# Designing a minibinder for a DUF7884 domain-containing protein

The target was a DUF7884 domain-containing protein from Bacteria candidate phyla.

Target sequence: MGISAQRAVPILRRLFGHLPSGVAFRLWDGAPVTLGAGAPACTVVLHRPETFSRLVRDPSPLNFAEAYVEGDIDIEGDLFAAMRLANSIEDLRVSFVDRVRILLALVRG

Starting binder: MRKELRRFIENYSAEELGEIIDDFKATMDASPDYEEFAEKMRKSDSLAGRLFRELDRRNPDLAEKLVLLQLAEAEEERLRQ

Predicted complex (target, then binder):
């Protein structure tokens, strides 16, 4: 049993809510989530909660690219926008407190 | 999928792959989106352009995935330096 889509929303907001460019997600319950400051350049489709958990535990450009290649996620819209977004998360420092909060949310899920 | 992509790149030396990746990066930086990137690769006489067209001719999905994996691997290497 994986994390519910409703509980994934706060995690996505922590990771992407401060970004100047917009991104949309479609979660495994069909729910749309739009984050960031701008109009979304792409939509990241998360088919399974297990894929979400894996990617947020260890976010990296390679992990996102491999998920796309294996079909664990789909990307609608501008693929390069999605890649640039994944690269920017690696360049941004995720605070220790935020990492602890994300890990606790995944365990409780 | 990964095995099929590996088959296409295993015929290149490390130096050739480095040249291909550098061309992919430069072209991505010069392109607003993947469609413009792909158009530039289709016209290119470079080693990267020839690899891209071979995959794109067979299955554009394979070409896209190769580009993303190579750029992601390069970004991972940059971040670890």
């Amino acid at each position: 049993m994986g994390i519910s889509a409703q509980r994934a929303v706060p995690i996505l907001r922590r990771l992407f809510g401060h970004l100047p460019s917009g991104v949309a997600f479609r979660l495994w319950d069909g729910a749309p989530v739009t984050l960031g400051a701008g109009a979304p350049a792409c939509t990241v489709v998360l088919h399974r909660p297990e894929t979400f958990s894996r990617l947020v535990r260890d976010p990296s450009p390679l992990n996102f690219a491999e998920a796309y290649v294996e079909g664990d996620i789909d990307i609608e819209g501008d693929l390069f926008a999605a890649m640039r977004l994944a690269n920017s998360i690696e360049d941004l420092r995720v605070s220790f407190v935020d990492r602890v909060r994300i890990l606790l949310a995944l365990v409780r899920g | 999928m990964r095995k099929e992509l590996r088959r296409f790149i295993e015929n290149y030396s490390a130096e050739e792959l480095g040249e291909i990746i550098d061309d992919f990066k430069a072209t991505m930086d010069a392109s607003p989106d993947y469609e413009e990137f792909a158009e530039k690769m289709r016209k290119s006489d470079s080693l990267a352009g020839r690899l891209f067209r071979e995959l794109d001719r067979r299955n554009p999905d394979l070409a896209e995935k190769l580009v993303l994996l190579q750029l992601a691997e390069a970004e991972e290497e940059r971040l670890r330096q």

All structures and binding effects described here were computed, not measured.

## 1. D33N/L68F/E73L

In the binder's fifth helix, Leu68 rested against target Tyr68 and Leu79, and Glu73 grazed target Leu62. Binder loop residue Asp33 skimmed target Asp78 and Phe80. The mutations were predicted to improve binding, and this design became the incumbent, the parent of subsequent designs.

Binder Phe68 kept the leucine's partners and added target Phe64, Ala65, Ile75, Ala82 and Met83. Leu73 settled against target Leu62, while Asn33 stayed peripheral. Among other gains and losses, binder Tyr34 acquired a backbone hydrogen bond to target Asp78. Fuller hydrophobic packing probably helped, although no mutation was tested alone.

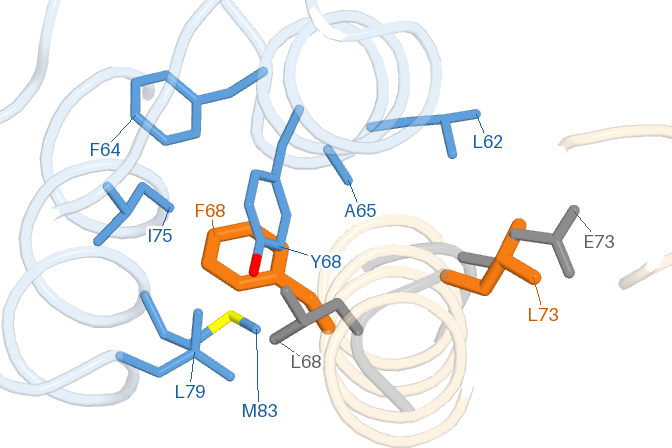
L68F and E73L near target Leu62, Phe64, Tyr68 and Met83, with old side chains gray, new ones orange and target residues blue. In every panel, a dashed line is a polar contact in that particular model; only those that persist from model to model count as bonds in the text.

## 2. N33M/K65Y/V67L

Binder Lys65, in helix 5, touched target Tyr68 and Val69 and hydrogen-bonded to the former's backbone. Binder Asn33 and Val67 made only glancing contacts. The design came out far behind in the prediction.

The binder shifted, leaving its Tyr65 without a steady partner and its Leu67 against target Ala65 and Val69. Losing the lysine's interactions or adding hydrophobic surface may have favored this poorer arrangement.

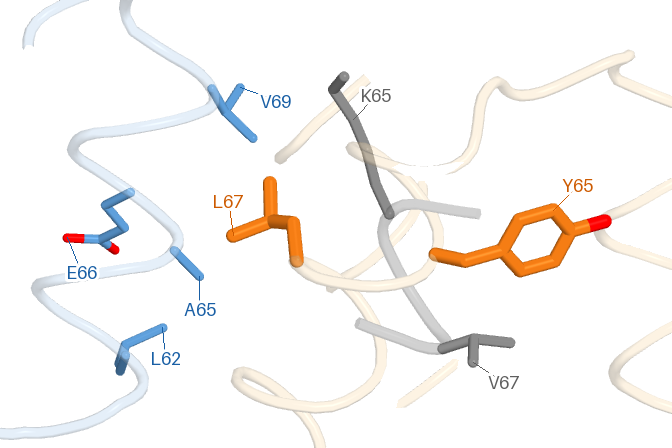
K65Y and V67L near target Ala65 and Val69, with the old binder overlaid on the new pose.

## 3. R2H/L71M/E75H

Arg2, in the binder's first helix, formed a salt bridge with target Glu70. In helix 5, Leu71 touched target Phe80 and Met83, and Glu75 met target Pro61 and Asn87. The mutations were predicted to impair binding severely.

The complex could not be modelled reliably. Histidine, shorter than arginine and mostly neutral, probably made a poor partner for glutamate, but any of the mutations could have contributed.

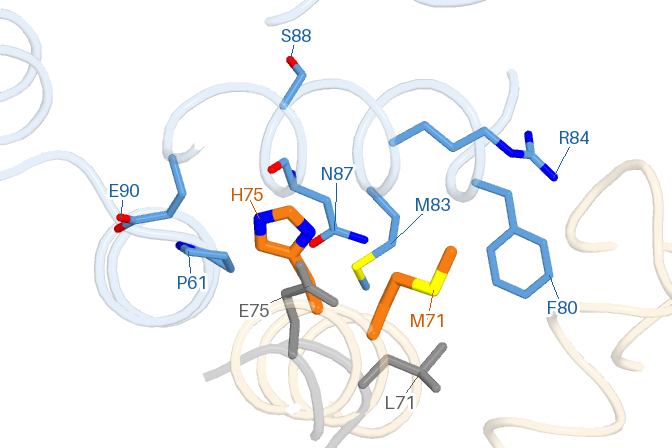
E75H and L71M overlaid on the earlier pose, near target Pro61, Phe80, Met83 and Asn87.

## 4. Y34N/F68Y/E75Q

Binder Tyr34, in helix 3, lay against target Leu79 and Phe80. Phe68 occupied the hydrophobic pocket around target Phe64, and Glu75 touched target Pro61 and Asn87. This combination was predicted to diminish binding greatly.

No dependable binding geometry emerged. Removing one aromatic ring and burying a hydroxyl on another were both plausible costs.

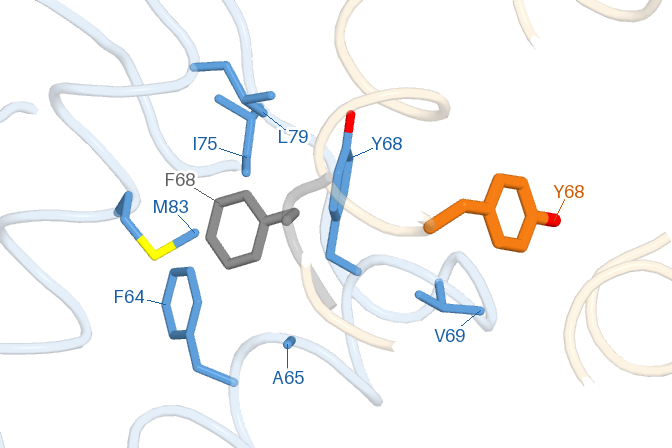
F68Y superimposed on the earlier pose, among target Phe64, Tyr68, Ile75 and Met83.

## 5. M1K/L79I

At opposite ends of the binder chain, Met1 touched target Val69, and Leu79 touched target Pro61 and Glu90. The design came out about level in the prediction, so the incumbent stayed.

Both replacements kept the same partners, suggesting that either aliphatic chain sufficed at each site.

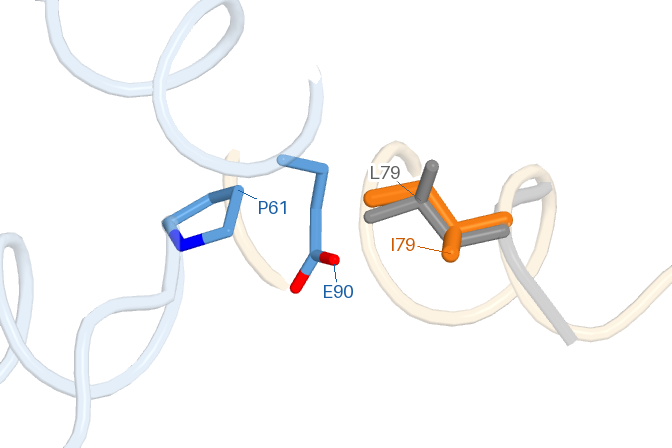
L79I beside target Pro61 and Glu90.

## 6. Y34W/L71I

Binder Tyr34 and Leu71 both contacted target Phe80, with Leu71 also reaching target Met83. The pair of mutations was predicted to impair binding.

Trp34 touched target Leu79, Phe80 and Met83 but lacked the backbone hydrogen bond to Asp78, while Ile71 only brushed target Met83 and Asn87. The larger ring apparently did not make up for the lost bond and looser helix packing.

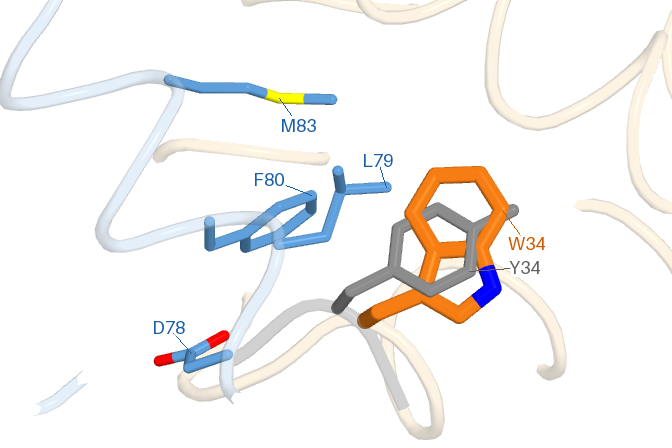
Y34W with target Asp78, Leu79, Phe80 and Met83.

## 7. M28R

Met28, in the binder's second helix, leaned on target Phe80. Arginine was predicted to boost binding, and the design became the incumbent.

Binder Arg28 touched the same ring, so the contacts did not explain the gain. Arginine can form cation–π interactions and tolerates solvent better than methionine, either of which might have helped.

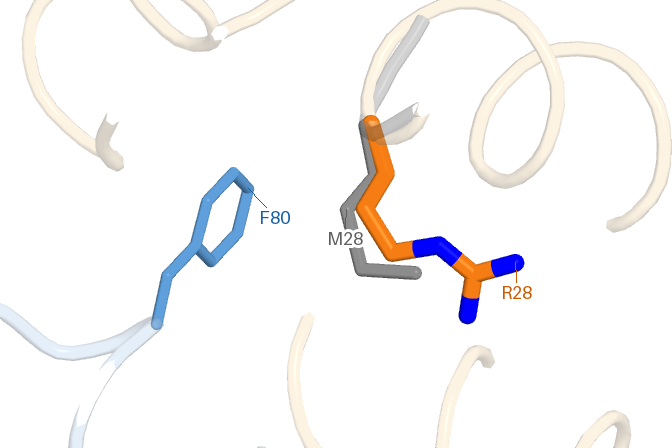
M28R beside target Phe80, with the old binder overlaid on the new pose.

## 8. I9F/N33K/Y34T

Binder Ile9, in helix 1, had no lasting target contact, and Asn33 was peripheral, whereas Tyr34 engaged target Asp78, Leu79 and Phe80. The design fell far behind in the prediction.

Its placement on the target was uncertain. Threonine may have been too small to replace the ring, or Phe9 may have crowded the binder's own fold.

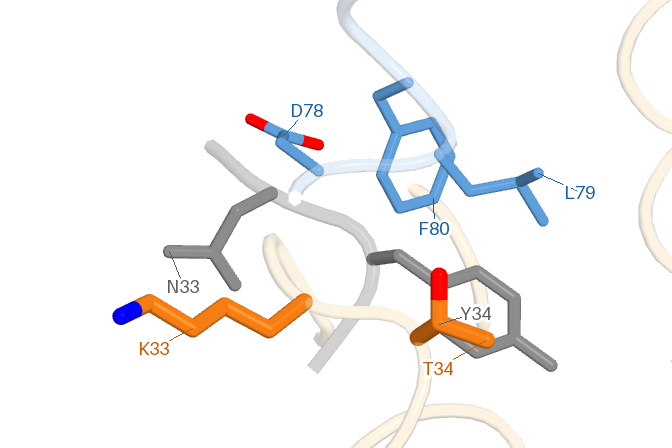
Y34T and N33K near target Asp78, Leu79 and Phe80.

## 9. F68L/Q70G

Binder Phe68 filled the hydrophobic pocket, while nearby Gln70 had no steady target partner. These mutations were predicted to diminish binding sharply.

Leu68 retained target Ala65, Tyr68, Leu79 and Met83 but lost Phe64, Ile75 and Ala82. An underfilled pocket was a likely cause, though glycine could also have destabilized helix 5.

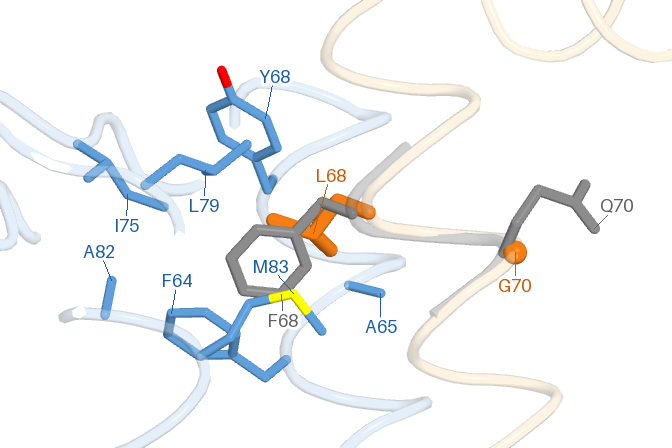
F68L and Q70G with target Phe64, Tyr68, Ile75 and Ala82.

## 10. R2K/N59S

Binder Arg2 paired with target Glu70, and binder loop residue Asn59 made no persistent contact. The design came out ahead in the prediction and replaced the incumbent.

Lys2 formed a salt bridge with target Glu66 while still touching Glu70, although binder Lys65 lost its hydrogen bond. Lysine may have fitted this acidic patch better, but an indirect effect of binder Ser59, also without a target partner, could not be excluded.

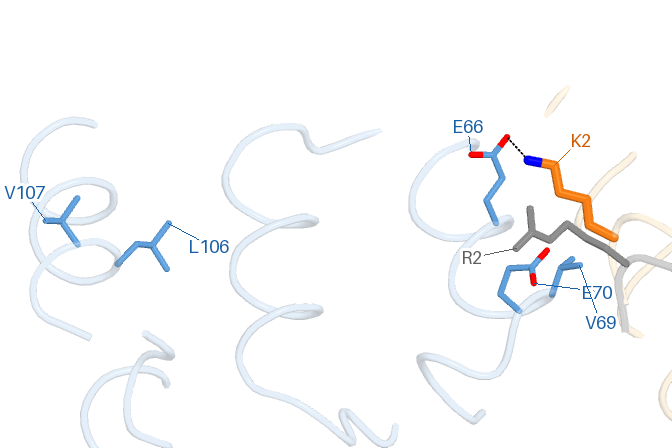
R2K near target Glu66, Val69 and Glu70.

## 11. L5Q/R28W/L79H

Binder Leu5, in helix 1, touched target Val69, Arg28 met target Phe80, and binder Leu79 lay against target Pro61 and Glu90. The mutations were predicted to impair binding greatly.

No reliable complex was obtained. Exchanging both leucines for polar residues may have cost hydrophobic packing, and tryptophan may have been too bulky.

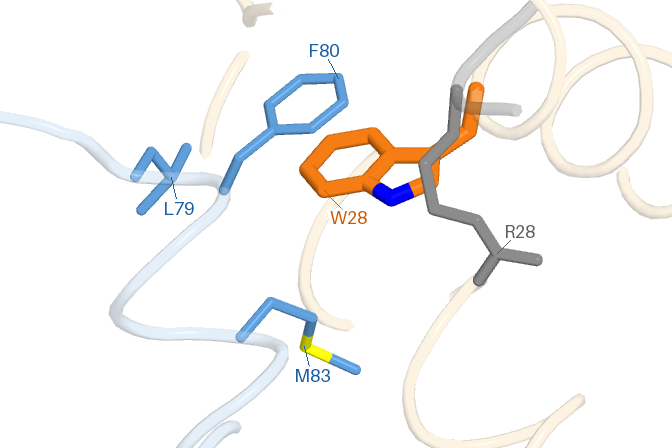
R28W near target Leu79, Phe80 and Met83.

## 12. S31A/E64A/L79Y

Binder loop residue Ser31 grazed target Phe80. In helix 5, Glu64 hydrogen-bonded to target Tyr68, and binder Leu79 touched target Pro61 and Glu90. In the prediction, this design came out behind.

Binder Ala31 remained marginal, Ala64 lost the hydrogen bond, and Tyr79 kept only target Glu90. Binder Glu76 also lost hydrogen bonds to target Ser60 and the Leu62 backbone. These polar losses plausibly contributed.

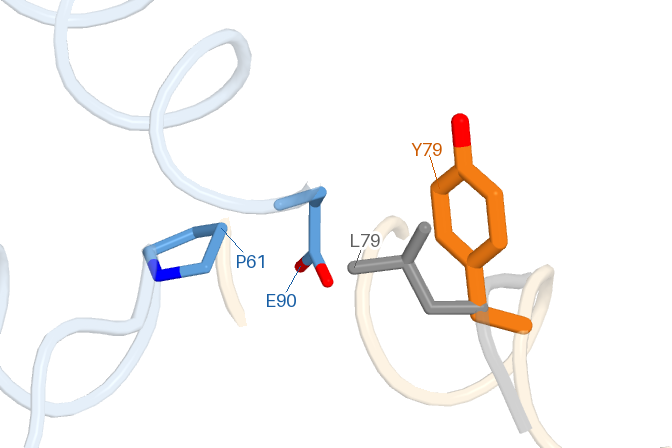
L79Y beside target Pro61 and Glu90.

## 13. F37V

Phe37, in the binder's third helix, rested against target Phe80. This single mutation was predicted to diminish binding severely.

The binder could no longer be placed with confidence. The small, branched valine probably could not replace the ring's packing against the target or within the binder.

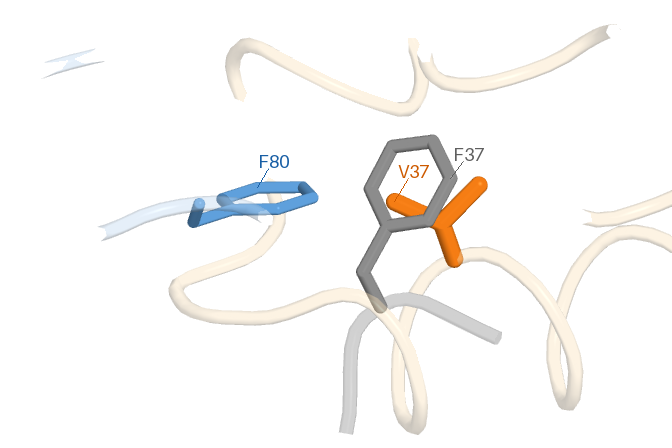
F37V beside target Phe80.

## 14. L5F/Y34E

Binder Leu5 contacted target Val69, and Tyr34 covered target Leu79 and Phe80. The design finished far behind in the prediction.

Its binding geometry was unresolved. Glutamate would have removed a ring and brought negative charge near target Asp78, though the bulkier binder Phe5 may also have interfered.

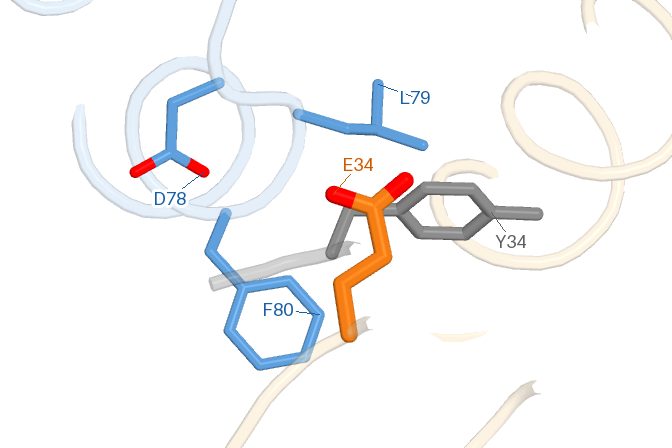
Y34E near target Asp78, Leu79 and Phe80.

## 15. K2L/N33W/L69N

Binder Lys2 paired with target Glu66, Asn33 sat at the interface's edge, and Leu69, in helix 5, touched target Val69. The mutations were predicted to impair binding heavily.

No trustworthy pose resulted. Leucine could not form the salt bridge and asparagine offered little hydrophobic surface, so both were plausible liabilities.

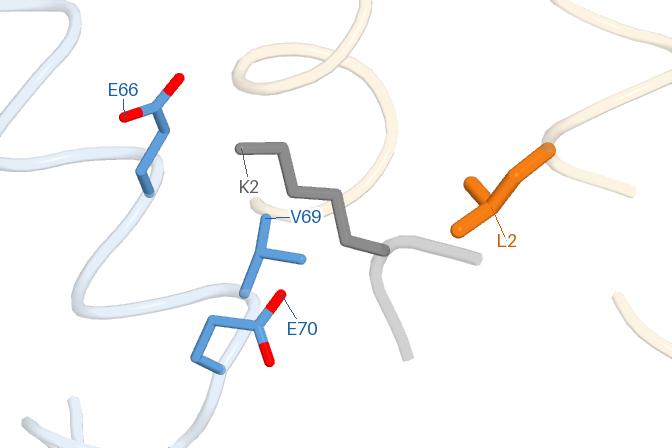
K2L overlaid on the earlier pose, near target Glu66, Val69 and Glu70.

## 16. N33Q

Binder Asn33 lightly brushed target Asp78 and Phe80. Glutamine left predicted binding essentially unchanged and was not carried forward.

The longer side chain rested against target Asp78, but this peripheral contact apparently added little.

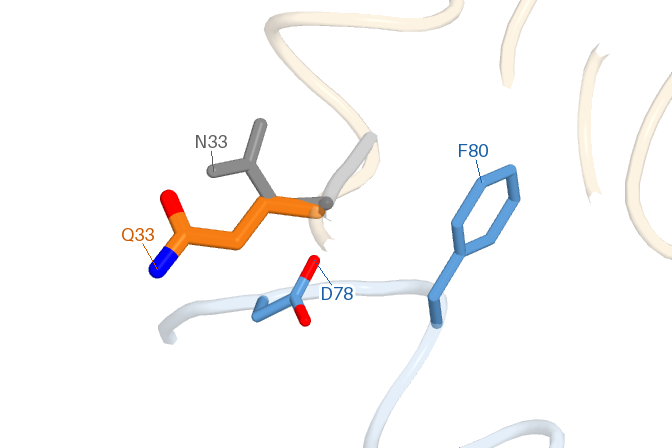
N33Q beside target Asp78 and Phe80.

## 17. F37A/F68L

Binder Phe37 met target Phe80, and Phe68 occupied the hydrophobic pocket. The design came out far behind in the prediction.

The modelled complex was too uncertain to assign contacts. Lost aromatic packing was the likely cause, consistent with designs 9 and 13.

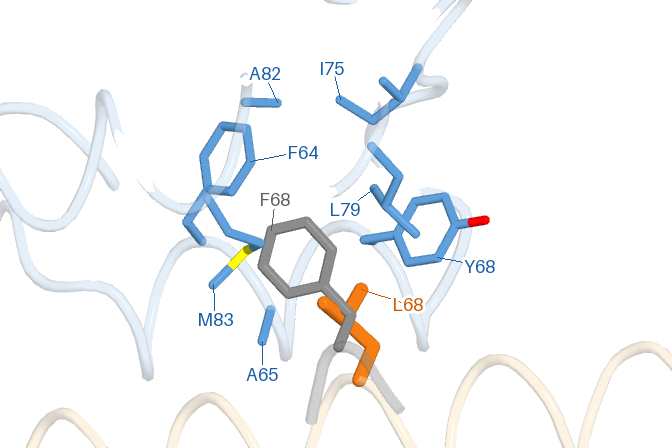
F68L among target Phe64, Tyr68, Ile75 and Met83.

## The final design and its lessons

Design 10 was the best overall. Carrying R2K/M28R/D33N/N59S/L68F/E73L, it came out far ahead of the starting binder in the prediction, with a confidently modelled interface.

Final binder: MKKELRRFIENYSAEELGEIIDDFKATRDASPNYEEFAEKMRKSDSLAGRLFRELDRRSPDLAEKLVFLQLALAEEERLRQ

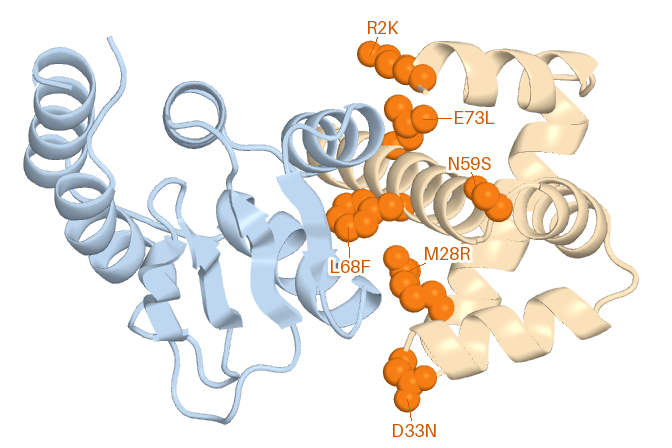
The final complex, with the target pale blue, the binder pale orange and side chains that differ from the start as orange spheres.

The predictions favored an aromatic center on the binder: Phe68 in the pocket lined by target Phe64, Tyr68, Ile75 and Met83, with Tyr34 and Phe37 against target Phe80. Arginine at binder position 28 suited that same ring better than methionine. Around this center, the favored binder had leucines at 5, 69, 71, 73 and 79, Lys2 facing target Glu66 and Glu70, and Glu64 and Glu76 supplying hydrogen bonds.

Binder positions 1, 33 and 79 tolerated some substitutions. The predictions argued against shrinking binder Phe37 and, from combined mutations only, against replacing Tyr34 or Phe68, removing the positive charge at 2 or 65, or making the interface leucines polar.